An aspartate on a helix, next to a strand with backbone groups free for pairing, marks this site on nicotinamide-nucleotide amidase from Actinomycetota. The starting design against it was a 64-residue minibinder. All structures were models of the two proteins together, and every binding outcome was predicted from them, not measured.

Target sequence: MTADLIARLRELGQTVATAESLTAGMVAAELASVPGSSAVLRGGLIVYATELKTKLAGVDAGLLAEHGAVHPDVAAQLARGAGDRCAATWGLGLTGVAGPDPQDGVAPGTVYVAVAGPPGVEVRRLSLTGGRQAVREGSVTAVLDLLRDCLR

Starting binder: MIVDESYIYYERNGRIHVVYFEASSGDDPRDIDNYKLEIYDDPNAEPTEEDREYAREFVRRFRR

The binder's first strand ran antiparallel to the target's, making backbone hydrogen bonds to Val121, Val123, Arg125 and Ser127. Binder Tyr9 and Tyr40 reached the aspartate, Asp73, while Phe58, Phe62 and Arg63 on the binder's helix met the target between Pro119 and Glu122. Each variant was compared with its parent sequence, the best design up to that point.

## Variant 1: position 8

Ile8Pro sharply reduced predicted binding. Ile8 had rested against target Glu122 from within the pairing strand, and with proline the complex could not be modeled reliably. Proline lacks an amide hydrogen and restricts the backbone, so it probably distorted the strand.

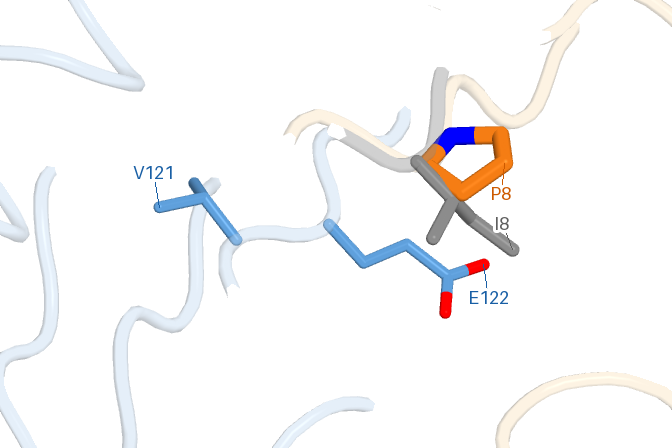
Ile8Pro beside target Val121 and Glu122, with the old side chain gray, the new one orange and target residues blue. In every panel, a dashed line is a polar contact in that particular model; the text counts only contacts that most of the models share.

## Variant 2: position 7

With Tyr7Glu, predicted affinity decreased steeply. The tyrosine had lain against target Pro72 and Val123 while hydrogen bonding to the Val123 backbone. The variant found no dependable placement, plausibly because a carboxylate is a poor cover for those nonpolar side chains.

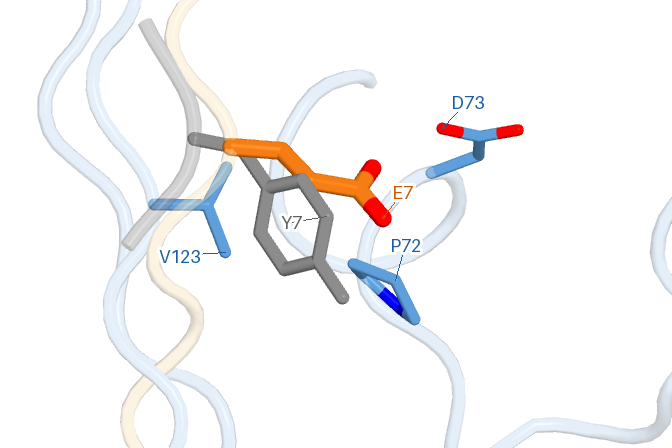
Tyr7Glu near target Pro72, Asp73 and Val123, with the variant laid onto the earlier design's pose.

## Variant 3: position 2

Ile2Ala left predicted binding essentially unchanged. The backbone hydrogen bond to target Ser127 gave way to glancing contact with Arg125, Leu126 and Ser127, while binder Met1 picked up target Thr141. This end of the strand seemed to tolerate a smaller side chain, but the parent sequence was kept.

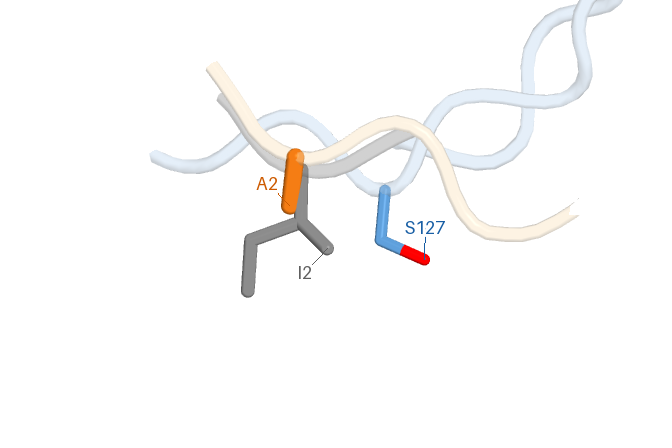
Ile2Ala beside target Ser127.

## Variant 4: position 9

Predicted affinity decreased with Tyr9Ser. Tyr9 had hydrogen bonded to target Asp73, covered Ala76, Val121 and Val123, and paired with the Val121 backbone. Serine keeps a hydroxyl but has neither the reach nor the ring, which may be why its complex was uncertain.

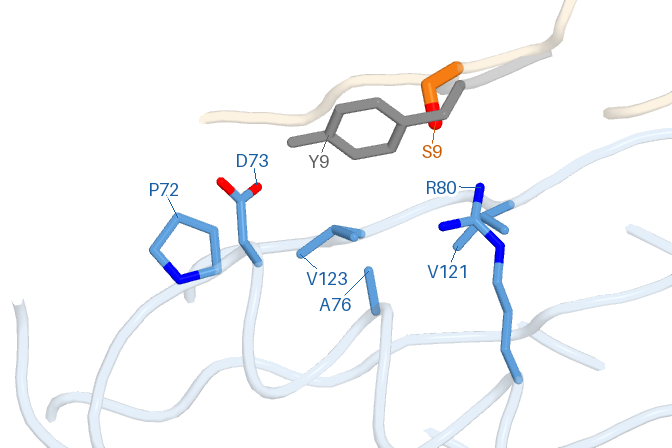
Tyr9Ser among target Pro72, Asp73, Ala76, Arg80, Val121 and Val123.

## Variant 5: position 9

Tyr9Lys reduced predicted binding. Lysine could in principle pair with target Asp73, yet no convincing arrangement emerged. A flexible, charged chain apparently could not replace a ring spread over Ala76 and the two valines.

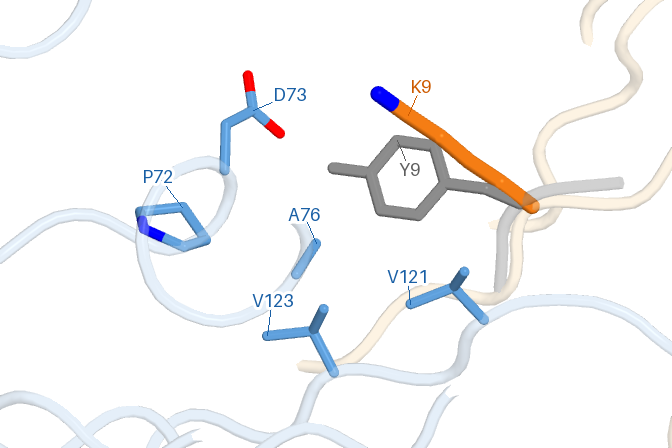
Tyr9Lys among target Pro72, Asp73, Ala76, Val121 and Val123.

## Variant 6: position 18

Val18Arg, on the binder's second strand, improved predicted binding. Neither residue made a persistent target contact in these models, and binder Glu5 lost its salt bridge to target Arg125, so the contacts did not explain the gain. This variant became the parent sequence.

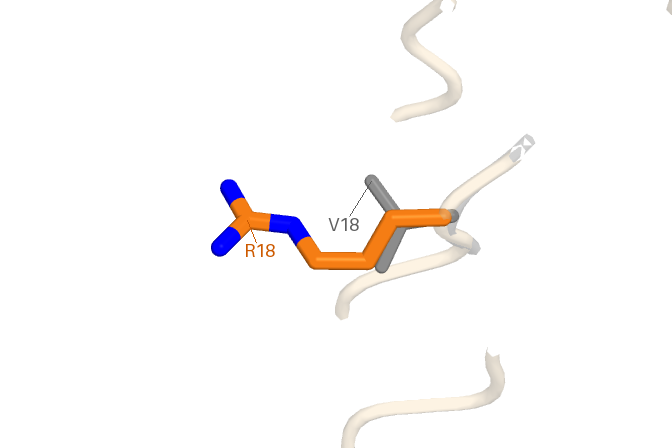
Val18Arg, with no target residue close enough to be drawn.

## Variant 7: positions 5, 8, 9 and 63

Together, Glu5Asp, Ile8Leu, Tyr9Lys and Arg63Asp caused a large decrease in predicted affinity. The binder could no longer be placed with confidence. Tyr9Lys had already been unfavorable alone, and Arg63Asp put an acid where a salt bridge to target Glu122 had been. The two conservative strand substitutions could not be judged separately.

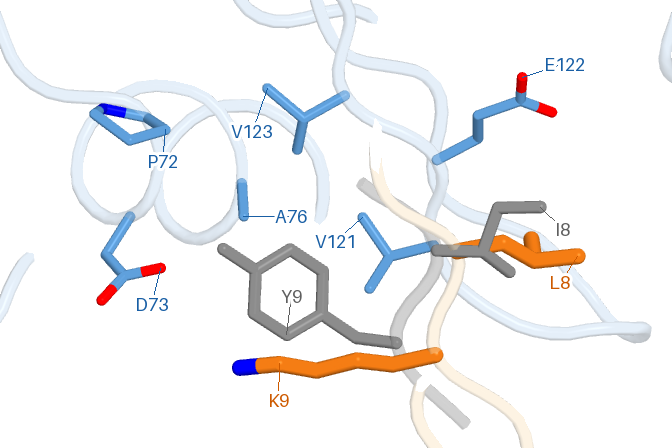
Tyr9Lys and Ile8Leu near target Pro72, Asp73, Ala76, Val121, Glu122 and Val123.

## Variant 8: position 7

Tyr7Val greatly reduced predicted binding. Valine is nonpolar and well suited to strands, but it gave no reliable complex. Taken with the glutamate result, this suggested that spanning target Pro72 and Val123 takes a broad side chain, and that hydrophobicity alone is insufficient.

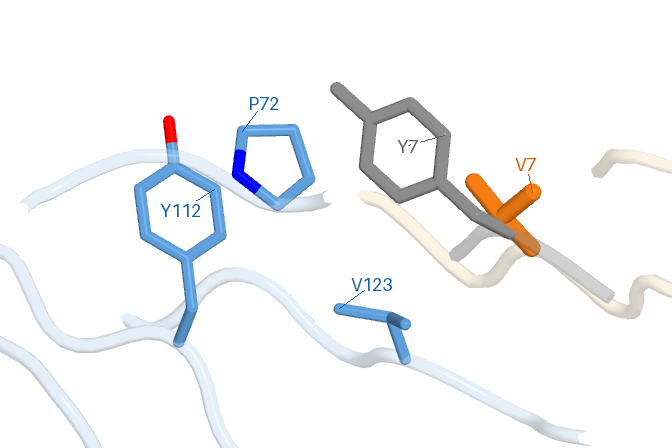
Tyr7Val near target Pro72, Tyr112 and Val123.

## Variant 9: position 9

Predicted affinity decreased when Tyr9Met was introduced. Methionine kept both the backbone hydrogen bond and the side-chain contact with target Val121, but lost Ala76, Val123 and the hydrogen bond to Asp73. Serine, lysine and methionine each offered only part of what tyrosine does, so the position probably needs a broad ring and a polar tip together.

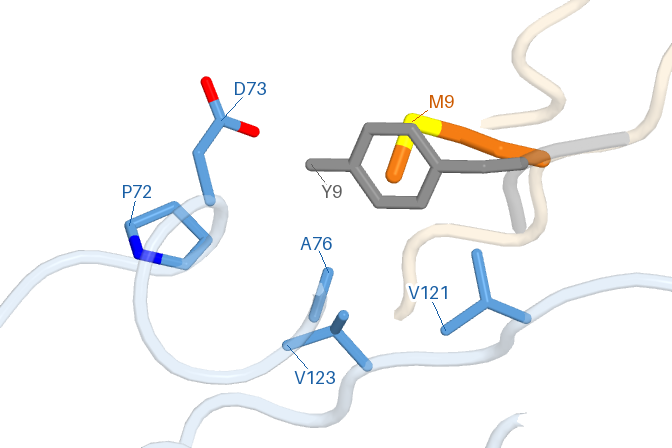
Tyr9Met among target Pro72, Asp73, Ala76, Val121 and Val123.

## Variant 10: position 40

Tyr40Arg increased predicted affinity. In this binder loop, a hydrogen bond to target Asp73 became a salt bridge. Binder Tyr9 also settled against Asp73 and gained hydrogen bonds to the backbone of Pro72 and Asp73, while Ile8 eased away from Glu122. A better overall fit around the aspartate may account for the gain, though it need not depend on charge as such. Arg40 was carried forward.

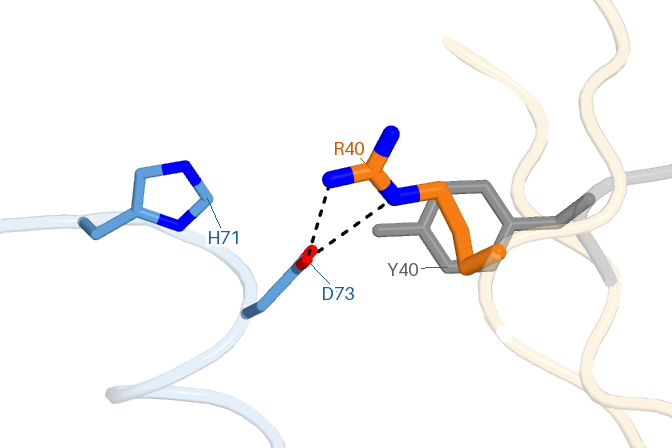
Tyr40Arg beside target His71 and Asp73.

## Variant 11: position 8

Ile8Val reduced predicted binding. Both side chains only grazed target Val121 and Glu122, and binder Tyr7 even gained contact with target Tyr112. The interface offered no clear reason why removing one methyl group should matter.

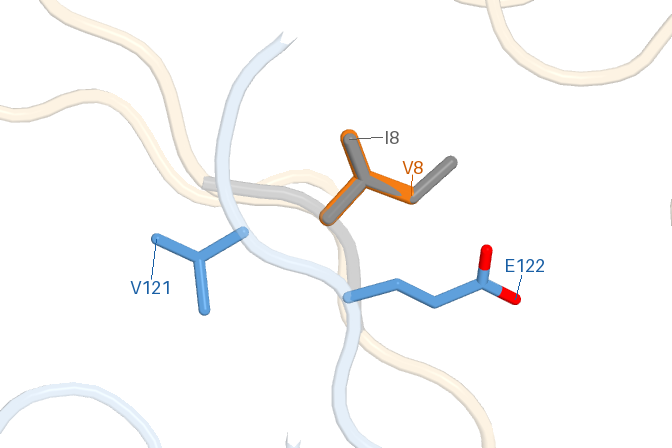
Ile8Val beside target Val121 and Glu122.

## Variant 12: positions 5, 7, 9 and 63

Predicted affinity decreased sharply with Glu5Arg, Tyr7Lys, Tyr9Glu and Arg63Met, and the binder's placement became uncertain. Both strand tyrosines were gone, as was the charge that had paired with target Glu122. In the parent's arrangement, Arg5 would face target Arg125 and Glu9 would face Asp73, both like-charge pairs. Any of these could have contributed.

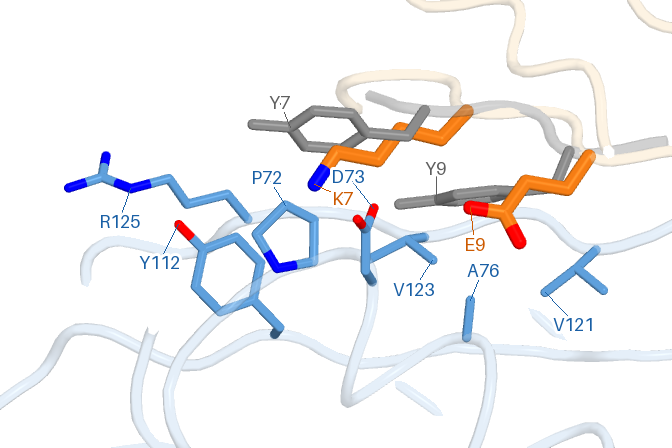
Tyr9Glu and Tyr7Lys, laid onto the earlier design's pose, near target Pro72, Asp73, Ala76, Tyr112, Val121, Val123 and Arg125.

## Variant 13: positions 2, 6, 40 and 64

Combining Ile2Thr, Ser6Ile, Arg40Lys and Arg64Gln improved predicted binding. Thr2 kept the backbone hydrogen bond to target Ser127, Lys40 kept the salt bridge to Asp73, and position 64 had no lasting contact before or after. At position 6, a hydrogen bond to target Glu122 was exchanged for nonpolar contact with the same residue. That was the clearest change, but no single substitution could be credited. All four entered the parent sequence.

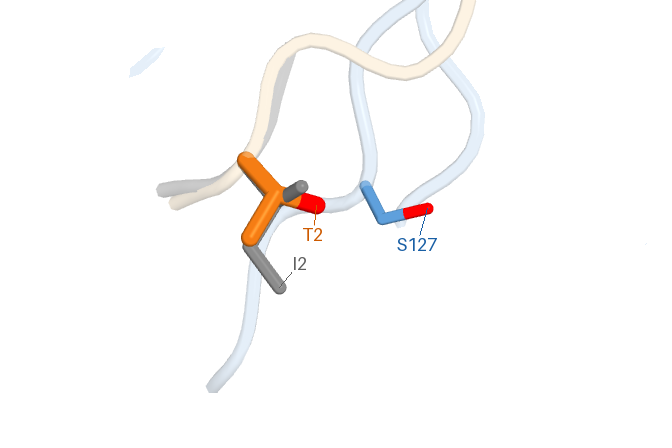
Ile2Thr beside target Ser127.

## Variant 14: positions 5, 7, 40 and 62

Glu5His, Tyr7Phe, Lys40Glu and Phe62Thr together reduced predicted binding severely. His5 still paired with the backbone of target Arg125 but lacked the salt bridge that Glu5 had regained in the parent. Phe7 kept the tyrosine's contacts and added target Tyr112. Glu40 lost hold of Asp73, as expected between two acids, and Thr62 no longer reached Pro119 or Glu122. The lost contacts at 5, 40 and 62 were likelier causes than the preserved ring at 7, though none was isolated.

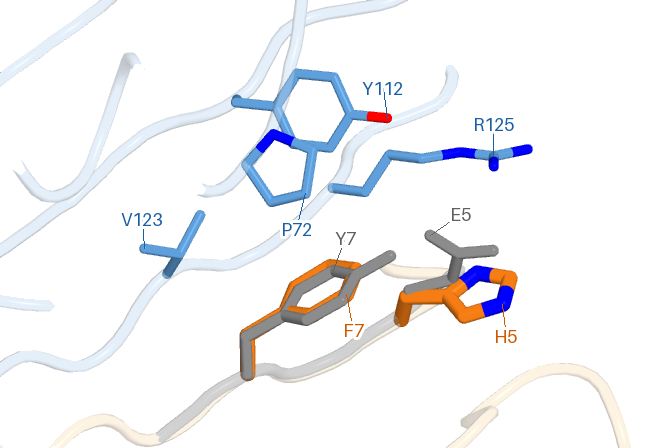
Tyr7Phe and Glu5His near target Pro72, Tyr112, Val123 and Arg125.

## Variant 15: position 11

Glu11Pro made no appreciable difference to predicted affinity. Neither residue engaged the target consistently. Position 11 lies beyond the stretch paired with the target, which may explain why proline was tolerated here but not at position 8. Glu11 stayed.

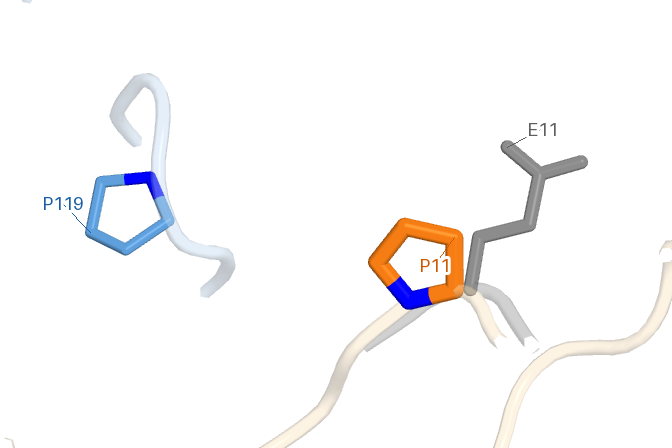
Glu11Pro near target Pro119.

## Variant 16: position 6

With Ile6Gln, predicted binding was reduced. Isoleucine had leaned on target Glu122, whereas glutamine only brushed Val123 and Arg124. Binder Arg63 lost its close approach to the like-charged Arg124, with no net benefit. A branched, nonpolar side chain seemed the better fit, perhaps by covering the glutamate's aliphatic stem and stiffening the strand.

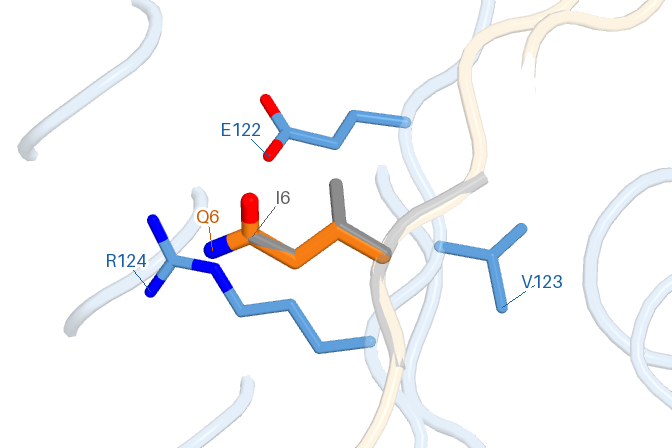
Ile6Gln near target Glu122, Val123 and Arg124.

## Variant 17: position 40

Lys40Trp left predicted binding about the same. The indole lay against target Asp73 in place of the salt bridge, and binder Tyr9 lost its extra contacts with Pro72 and Asp73. Meanwhile, binder Ile8 gained contact with target Glu122, and Phe62 with Cys150. These changes may have balanced, suggesting that a positive charge is only one way to fill this position. Lys40 was retained.

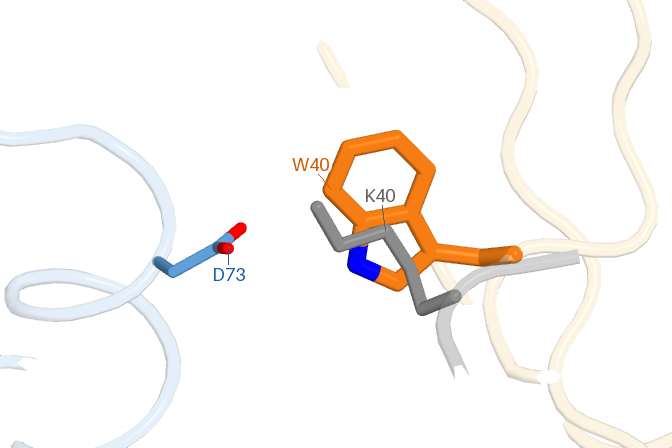
Lys40Trp beside target Asp73.

## Variant 18: position 29

Predicted affinity increased with Pro29Leu. This binder loop position had no stable target contact with either residue, so the interface did not explain the result. An effect on the binder's own fold was possible but not shown. Leu29 joined the parent sequence.

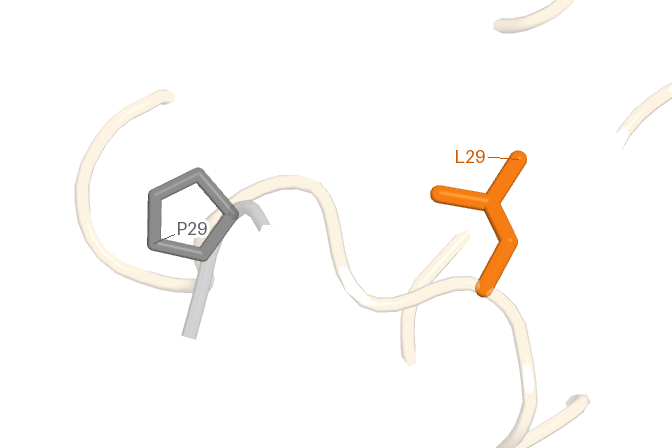
Pro29Leu, with the old binder laid onto the new pose and no target residue close enough to be drawn.

## Variant 19: position 3

Val3Asn produced a large decrease in predicted affinity. Valine had nestled against target Arg124 and Leu126, and asparagine held neither. Binder Met1 also lost target Leu128 and Ala142, and Thr2 lost its backbone hydrogen bond to Ser127, although Tyr7 gained Tyr112. A polar residue with little preference for strands probably let the whole N-terminal end peel away.

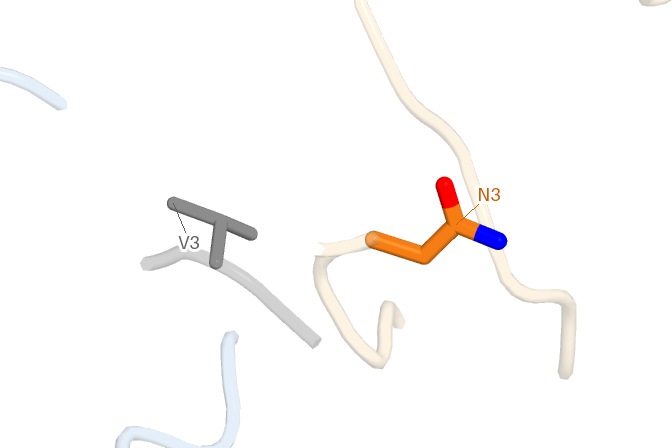
Val3Asn, with the old binder laid onto the new pose and no target residue close enough to be drawn.

## What the target favors

The best design was variant 18, carrying Ile2Thr, Ser6Ile, Val18Arg, Pro29Leu, Tyr40Lys and Arg64Gln. Its predicted binding was far better than that of the starting design, and its interface was modeled with confidence. In this model, binder Arg18 joined Lys40 in forming a salt bridge to target Asp73, a contact absent when the arginine was first introduced.

Final binder: MTVDEIYIYYERNGRIHRVYFEASSGDDLRDIDNYKLEIKDDPNAEPTEEDREYAREFVRRFRQ

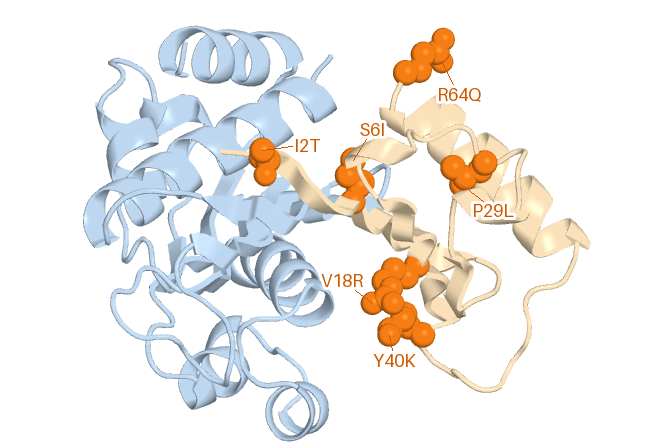
The final complex, with the target pale blue, the binder pale orange and side chains that differ from the start shown as orange spheres.

The predictions favor an unbroken binder strand paired with target residues 121 to 127. Along it, they favor valine at position 3 against Arg124 and Leu126, isoleucine at 6 and 8 beside Glu122, an aromatic ring at 7 over Pro72 and Val123, and tyrosine at 9 to cover Ala76, Val121 and Val123 while hydrogen bonding to Asp73. Positions 2 and 11 appear more forgiving.

Around the strand, the predictions favor basic residues at binder positions 18 and 40 near Asp73, although tryptophan served as well as lysine at 40. Leucine at 29 was favored for reasons the contacts did not reveal. Phe62 and Arg63 held the region around target Pro119 and Glu122, but were changed only in combinations, so their individual value remains uncertain.

The predictions argue against proline within the paired stretch, small or charged replacements for either interface tyrosine on the strand, and asparagine at 3 or glutamine at 6. More tentatively, since these came only in combinations, they disfavor acids facing target Asp73 or Glu122.